# Shaping a minibinder against the ribonuclease P protein

A tyrosine projects from a helix of the bacterial ribonuclease P protein component, beside the face of a β-sheet. It marks a site where aromatic rings lie close to a cluster of lysines and arginine. The binder studied here was a 71-residue miniprotein.

Target sequence: MLKLHSEFQRVYQRGKNAHSTSIALFYLPLAGEKKVGYTASKKVGNAVVRNRCKRRLRALFDEFSPSVQDGWYVFVAKKGLFDNPFDTVRRDCKYVLKRTGAMAGVSDDKNLLS

Starting binder: EDEYEFLAENLSPEELEEARKIAKSIMEEMDIEVDENPEDEDDRGIFYFFMALMYKAGLEILRRRAAAEAQ

Structure prediction before any mutation:
Amino acid sequence: MLKLHSEFQRVYQRGKNAHSTSIALFYLPLAGEKKVGYTASKKVGNAVVRNRCKRRLRALFDEFSPSVQDGWYVFVAKKGLFDNPFDTVRRDCKYVLKRTGAMAGVSDDKNLLS
Amino acid sequence: EDEYEFLAENLSPEELEEARKIAKSIMEEMDIEVDENPEDEDDRGIFYFFMALMYKAGLEILRRRAAAEAQ
Repeated sequence: MLKLHSEFQRVYQRGKNAHSTSIALFYLPLAGEKKVGYTASKKVGNAVVRNRCKRRLRALFDEFSPSVQDGWYVFVAKKGLFDNPFDTVRRDCKYVLKRTGAMAGVSDDKNLLS
Repeated sequence: EDEYEFLAENLSPEELEEARKIAKSIMEEMDIEVDENPEDEDDRGIFYFFMALMYKAGLEILRRRAAAEAQ
């Protein structure tokens, strides 16, 4: 779990980011570990609503975890996470994972490079 | 904290304000609202993102200034 200010700063400053209406993701590639932090925009709602949204993000990331690379992740719940249908939220999660390079997009990147 | 101190020591007040505006603009594009007076863990996490954006923007301002002076 990401807990320290310095860990958040490393991901935010050095990582890649992508966002959708449901989710923003910041990803820092690092071999040997997988650390995740969850936070929520104030636009999402009160503390009860935000905690529910963070639990949904955790469940979604657990679903995709076998398909993603080592590194540090910060997920931000946005208003759409609460408002959108779950299938849309899942699609958004996959989208941001691909756009940041966290999903096994290495093959796609190699196509771009070759 | 150290990131803000570094910027404050190396940027003019005008450059620091530019970095702040860039950070806020990026957060607005992402539809993420910042609370500059965080009260709980979620507010701190979002504030840390704002601070990181300011730092990144400030470093870019410094990089461009240094490049321009070398030309």

Nothing was measured in the laboratory: every structure was predicted, and every effect was judged from the computed interface.

At the outset, the binder's third helix lay against the target's Y12 and its neighbors H5, F8, Q9, Q13 and F26. An acidic stretch leading into that helix faced the target's K42, K43, R50 and K54. Each mutant was built on the best design so far, called the baseline, and compared with it.

## 1. A52R

With A52R, predicted binding dropped. The small alanine in the binder's third helix had rested against the target's Y12, and with arginine there the model could no longer place the binder reliably. A long, charged side chain probably fitted poorly so near the ring. Alanine was kept.

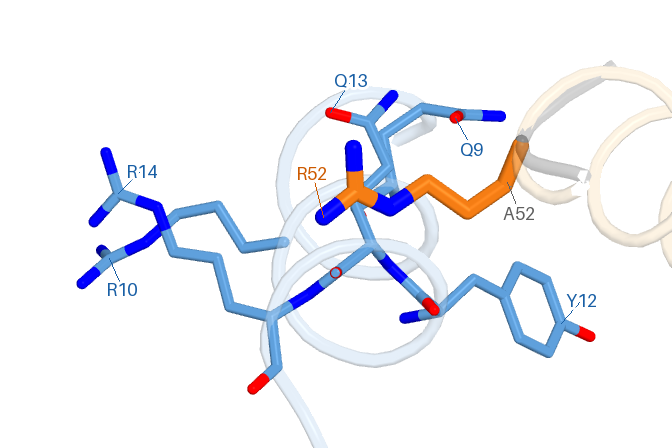
A52R overlaid on the earlier pose near the target's Y12 and Q13, with the old side chain gray, the new one orange and target residues blue. The close-ups each come from a single predicted structure, whose polar contacts are dashed; the discussion ignores those that don't recur across predictions.

## 2. Y48I

Y48I was expected to make binding no different. The tyrosine, also in the third helix, had touched the target's H5, F8 and Y12 and made a backbone hydrogen bond with Q9. Isoleucine lost that bond but lay against all the same residues, so nonpolar bulk apparently sufficed in this setting. The baseline stood.

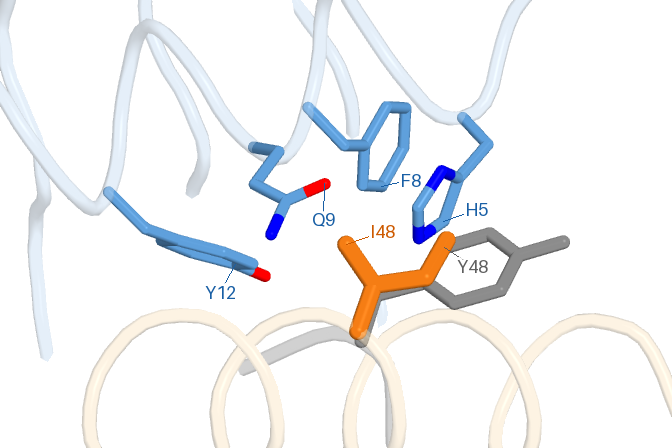
Y48I among the target's H5, F8, Q9 and Y12.

## 3. M51Y

The M51Y mutant was modelled as about as tight a binder as the baseline. Methionine and tyrosine alike only grazed the target's Q9, which suggested a position too peripheral to reward a ring. Some contacts rearranged elsewhere without net benefit, and the change was not kept.

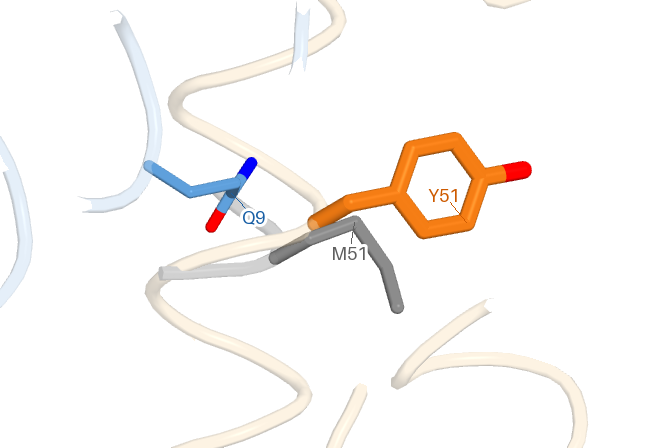
M51Y beside the target's Q9.

## 4. D35E

D35E yielded a binder predicted to grip the target more firmly. In the binder's loop, aspartate had formed a salt bridge with the target's K42. Glutamate, one methylene longer, lay along K42 and reached the target's R50 instead.

The binder's E33 also gained backbone hydrogen bonds with the target's S41 and K42, while its D40 and D42 gave up salt bridges. The extra length may have let the loop settle better against the basic patch. This mutant became the baseline.

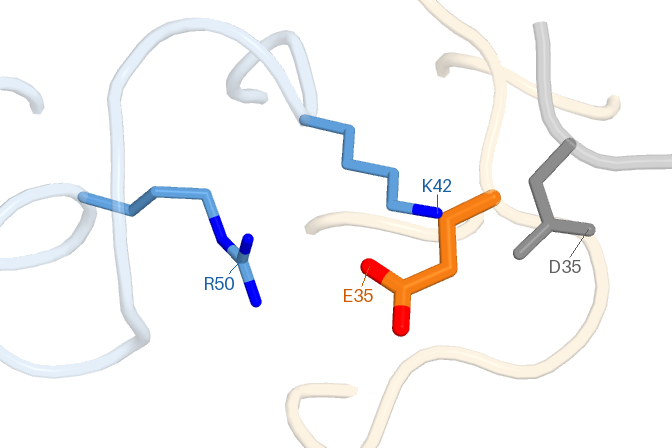
D35E with the target's K42 and R50.

## 5. I32G + E35Y + D43S

I32G + E35Y + D43S was, by prediction, a far worse binder, and no dependable complex emerged. In the binder's loop, I32 had leaned on the target's K78 and E35 had paired with R50. On the third helix, D43 had bridged to the target's R50 and K54 and bonded to the A40 backbone. Losing two acids and a hydrophobic contact plausibly undid this region, though no single change could be blamed. None was kept.

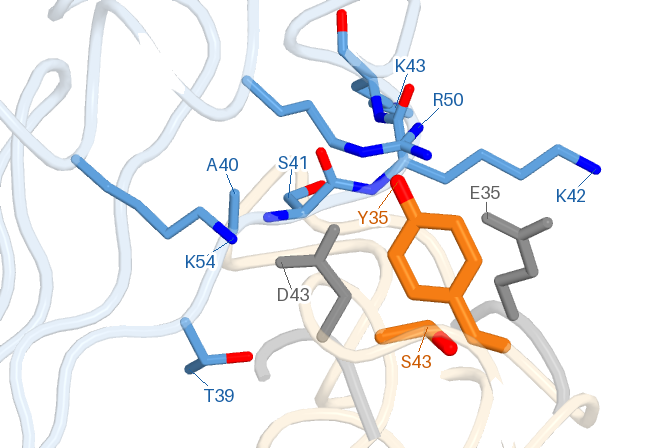
D43S and E35Y overlaid on the earlier pose near the target's A40, K42, R50 and K54.

## 6. F49M

F49M behaved as an improved binder in the model. Both side chains reached from the third helix to the target's Y12 and F26. The binder's M30 gained contact with F26, and its E33 exchanged bonds around the target's S41 and K42. Flexible methionine may have fitted between the aromatic residues more easily than a rigid ring. It was carried forward.

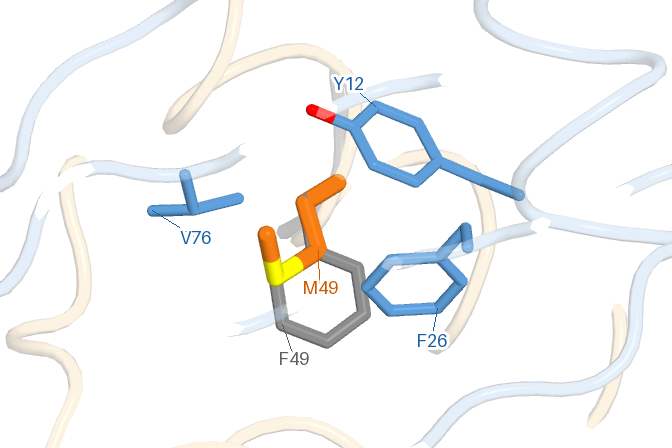
F49M near the target's Y12, F26 and V76.

## 7. E1N + R44I

With E1N + R44I, computed binding fell. The binder's terminal glutamate had touched the target's H5, whereas asparagine only brushed Q9. Position 44 had no lasting target contact as either residue. Farther away, the binder's E33 lost its hydrogen bonds to the target's S41 and K42. The contacts did not reveal which change mattered, and both were dropped.

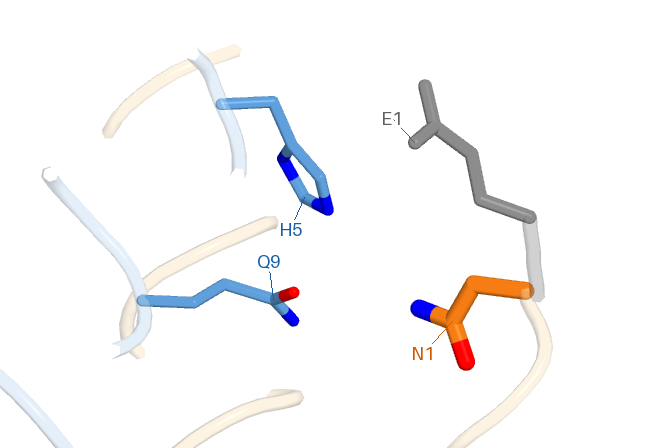
E1N near the target's H5 and Q9.

## 8. Y48I

On a baseline now carrying E35 and M49, Y48I was expected to make binding weaker. Isoleucine again lacked the backbone hydrogen bond with the target's Q9, but this time it also failed to reach F8. Leaving that ring uncovered may explain the difference from mutant 2, although the binder's E33 lost hydrogen bonds too. Tyrosine stayed.

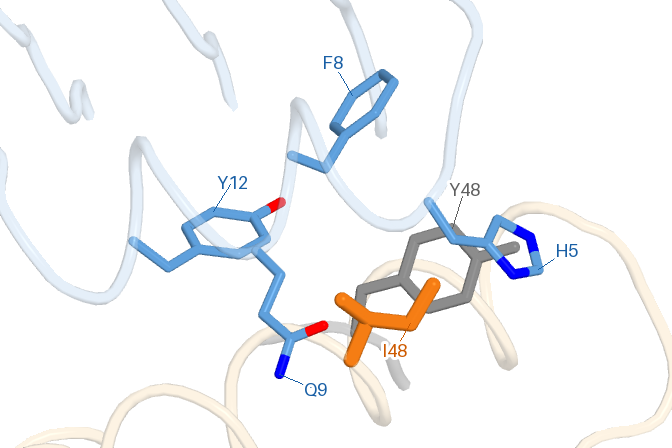
Y48I with the target's H5, F8, Q9 and Y12.

## 9. G45F + A52I + K56A

The G45F + A52I + K56A mutant was modelled as a much looser binder than the baseline. Phenylalanine met the target's T39 and V74 but lacked glycine's backbone hydrogen bond with Y12. Position 52 moved from the target's Q9 and Y12 to F8, and position 56 from Q13 to Y12. The binder had slid out of place, perhaps because its third helix could not seat so much added bulk. All were discarded.

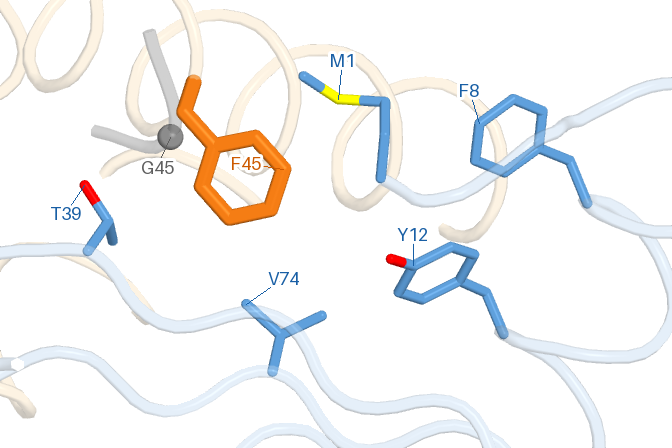
G45F near the target's F8, Y12, T39 and V74.

## 10. G45L + Y48I + Y55F

G45L + Y48I + Y55F gave a firmer predicted grip. Leucine preserved the backbone hydrogen bond with the target's Y12 and added contacts with F8 and T39. Isoleucine lay against the target's H5, Q9 and Y12, and phenylalanine kept tyrosine's contact with Q13. The binder's E3 and E41 gained hydrogen bonds to the target's Q9 and H5, respectively.

Leucine may have covered F8 where isoleucine fell short, offsetting the weakness seen in mutant 8, but its effect was never isolated. All three changes entered the baseline.

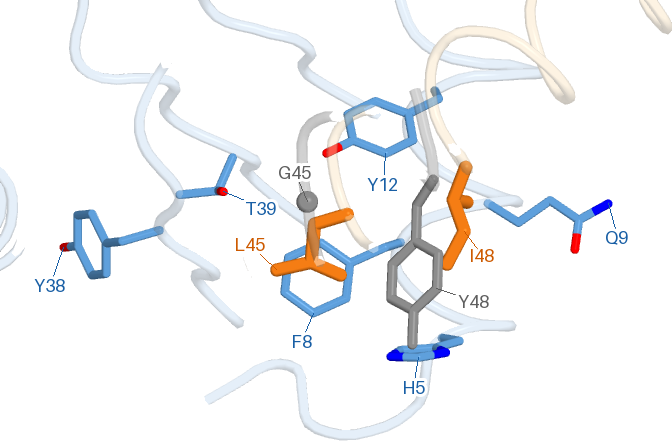
G45L and Y48I with the target's H5, F8, Q9, Y12 and T39.

## 11. E35D

E35D was probably a far worse binder, according to the model. Either acid formed a salt bridge with the target's K42, so the local contact did not explain the loss. With aspartate, however, the binder shifted, and its E3 and E41 lost their bonds to the target's Q9 and H5. Echoing mutant 4, this suggested that the longer acid helped position the binder. Glutamate remained.

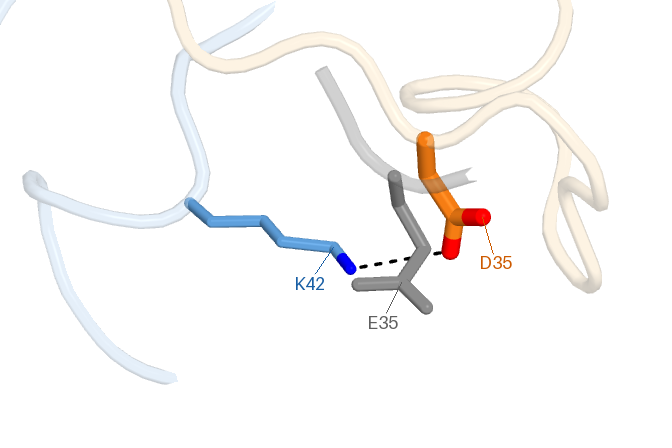
E35D beside the target's K42.

## 12. E3L + E33D

E3L + E33D behaved as a severely compromised binder in the prediction, which found no trustworthy placement for it. E3, in the binder's first helix, had hydrogen-bonded to the target's Q9, something a leucine side chain cannot do. E33, in the loop, had lain along the target's K43, and aspartate has less reach. Either loss could have contributed, and neither change was kept.

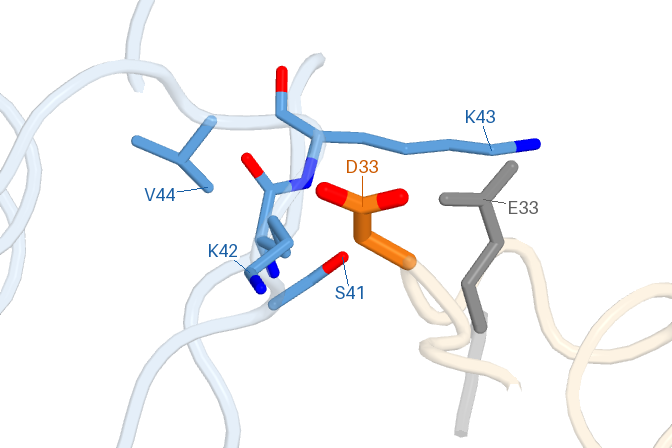
E33D overlaid on the earlier pose near the target's S41, K42 and K43.

## 13. E41R + L45M

With E41R + L45M, predicted binding dropped sharply. The binder's E41 had hydrogen-bonded to the target's H5, whereas arginine found no stable partner. Methionine still touched the target's F8 and T39 but lacked the backbone bond with Y12. The binder moved, and its D42 let go of T39. Charge reversal near a basic surface was a plausible but unproven cause. The baseline stood.

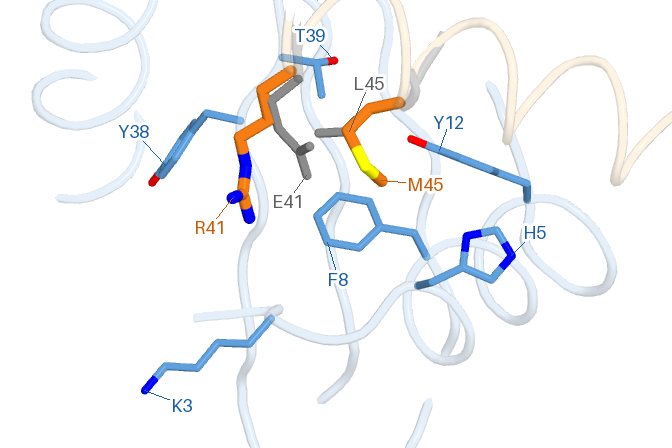
E41R and L45M near the target's H5, F8, Y12 and T39.

## 14. M49W

M49W was expected to make binding much weaker. Tryptophan kept contact with the target's F26 but left Y12 for V11 and G15, and the binder adopted a different position. Its E3, D40 and E41 lost polar bonds. Together with mutant 6, this suggested that the space between Y12 and F26 suited a slender, flexible side chain. Methionine was retained.

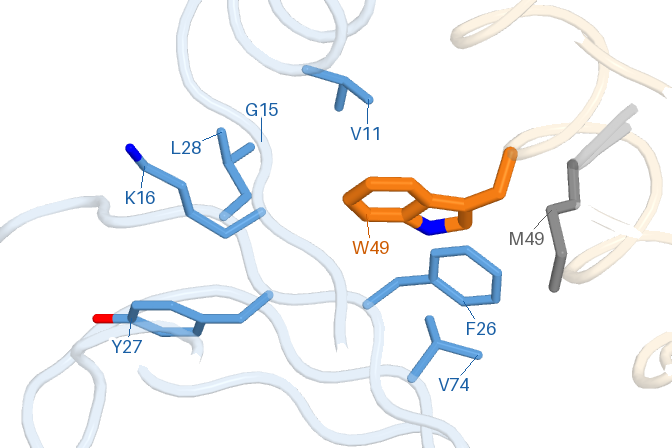
M49W near the target's V11, G15 and F26.

## 15. E29R + E41L + D42Y

The E29R + E41L + D42Y mutant was computed to be a looser binder. Position 29, in the second helix, only skimmed the target's H19 either way. Leucine lost glutamate's hydrogen bond to the target's H5. Tyrosine spread across the target's T39, R50, N51 and K54 and bonded to N51, but gave up the salt bridge with K54. Broader contact apparently did not repay the removal of three acids. None was kept.

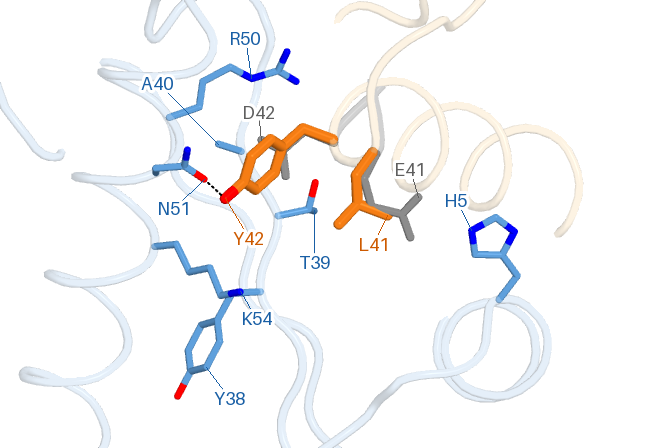
D42Y and E41L with the target's H5, T39, R50, N51 and K54.

## 16. E33I + R44K

E33I + R44K yielded a far less firm grip in the model. Isoleucine still touched the target's K43, but without a complementary charge, and lysine lost arginine's contact with the target's H5. The binder shifted, breaking the hydrogen bonds made by its E3 and E41. The two effects could not be separated, and both changes were rejected.

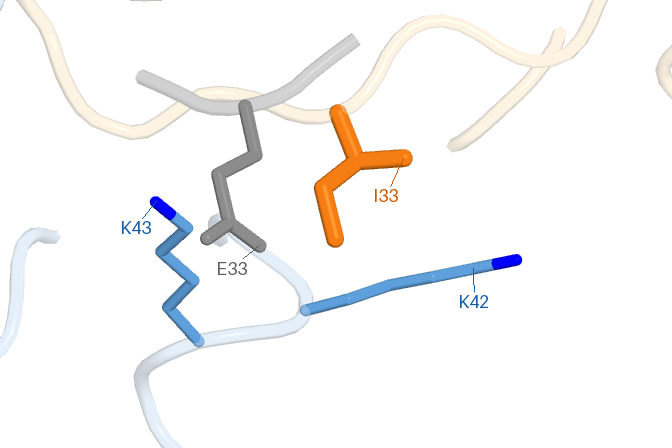
E33I beside the target's K42 and K43.

## 17. E35S + I46F + M49W

E35S + I46F + M49W was predicted to be a far worse binder. Serine lost the salt bridge with the target's K42. Phenylalanine pressed against the target's T39, A40, S41 and V76, where isoleucine had made scant contact, and tryptophan touched Y12 and F26. The binder's D42 lost its hydrogen bonds to T39. Since M49W had already fared badly alone, the value of I46F remained unknown. The baseline was unchanged.

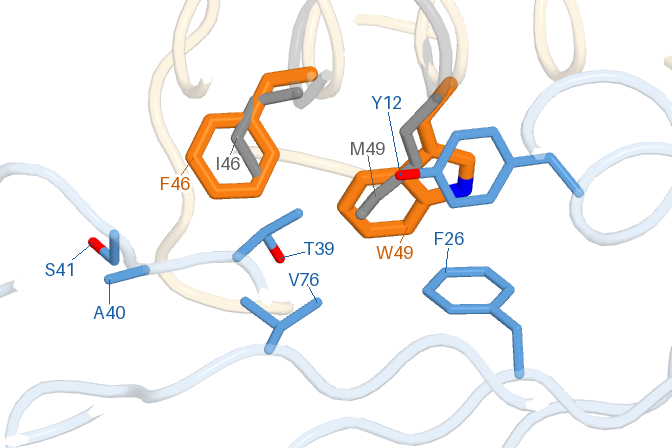
I46F and M49W with the target's Y12, F26, T39, A40, S41 and V76.

## 18. E1N + L53F

E1N + L53F behaved as an improved binder in the computation. Position 1 held no lasting contact before or after. In the third helix, leucine had only grazed the target's Y12 and F26, while phenylalanine settled against F26. The binder's M30 and I32 lost contacts with the target's N17 and V76. The new aromatic pairing was the likelier source of the gain, though it was not tested alone. Both changes were carried forward.

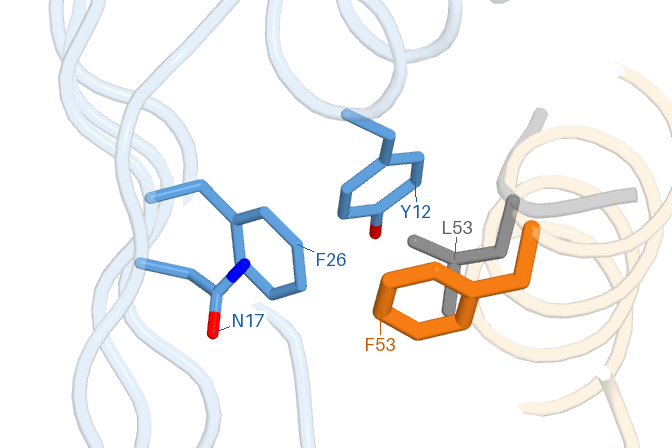
L53F near the target's Y12, N17 and F26.

## 19. E3D + E14G + E35D

With E3D + E14G + E35D, modelled binding declined. The shorter acid at position 3 bonded to the target's Y12 instead of Q9 and Q13. Position 14 had no steady target contact, though glycine may have loosened the binder's second helix. Aspartate at 35 formed a salt bridge with the target's K42, which glutamate had only brushed, but this did not rescue the mutant. The baseline stood.

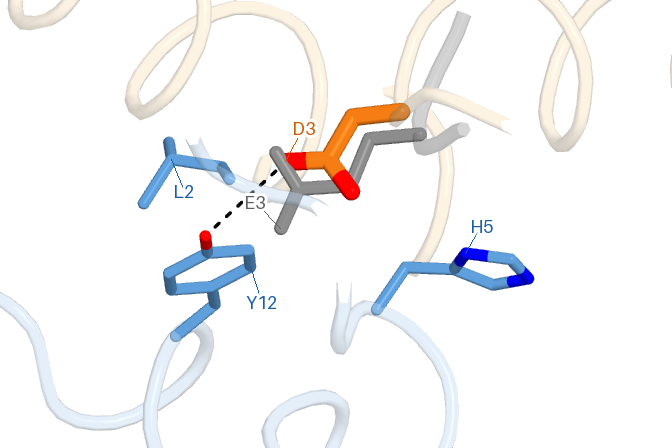
E3D near the target's L2, H5 and Y12, with the old binder overlaid on the new pose.

## The resulting design

Mutant 18 was the best overall, carrying E1N + D35E + G45L + Y48I + F49M + L53F + Y55F. It was predicted to bind far better than the starting design, with a confidently modelled interface.

Final binder: NDEYEFLAENLSPEELEEARKIAKSIMEEMDIEVEENPEDEDDRLIFIMFMAFMFKAGLEILRRRAAAEAQ

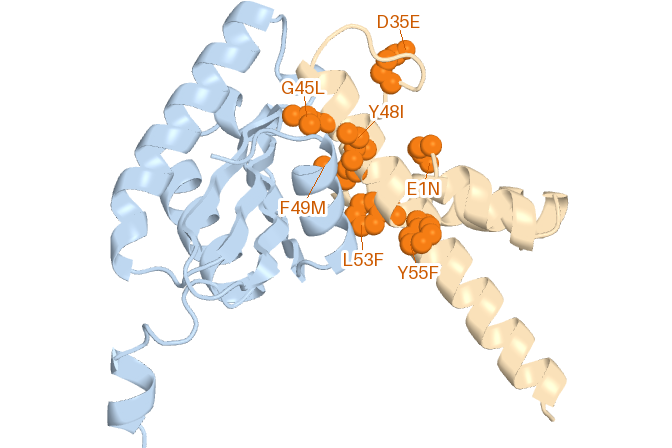
The final complex, with the target pale blue, the binder pale orange and side chains that differ from the start as orange spheres.

## What this target wants

The predictions favored a closely fitted nonpolar face on the binder's third helix. L45 covered the target's F8 and T39, with I48 beside it against H5, Q9 and Y12. Flexible M49 lay against the target's Y12 and F26, small A52 sat next to Y12, and aromatic F53 met F26. Several of these residues arrived in combinations, so their individual worth was uncertain.

Around that face, the predictions favored acids. The binder's D31, E33, D40, D42 and D43 served the target's K42, K43, R50 and K54, while its E3 bonded to Q9 and Q13 and its E41 to H5. At binder position 35, glutamate outperformed aspartate in both direct comparisons, even though its final contact was faint.

The predictions disfavored tryptophan at binder position 49, arginine at 52, and isoleucine at 48 on its own once it no longer reached the target's F8. Combinations that removed, shortened or reversed the interface acids also fared poorly. Added bulk was promising only where the binder kept its position and its polar bonds around the rim.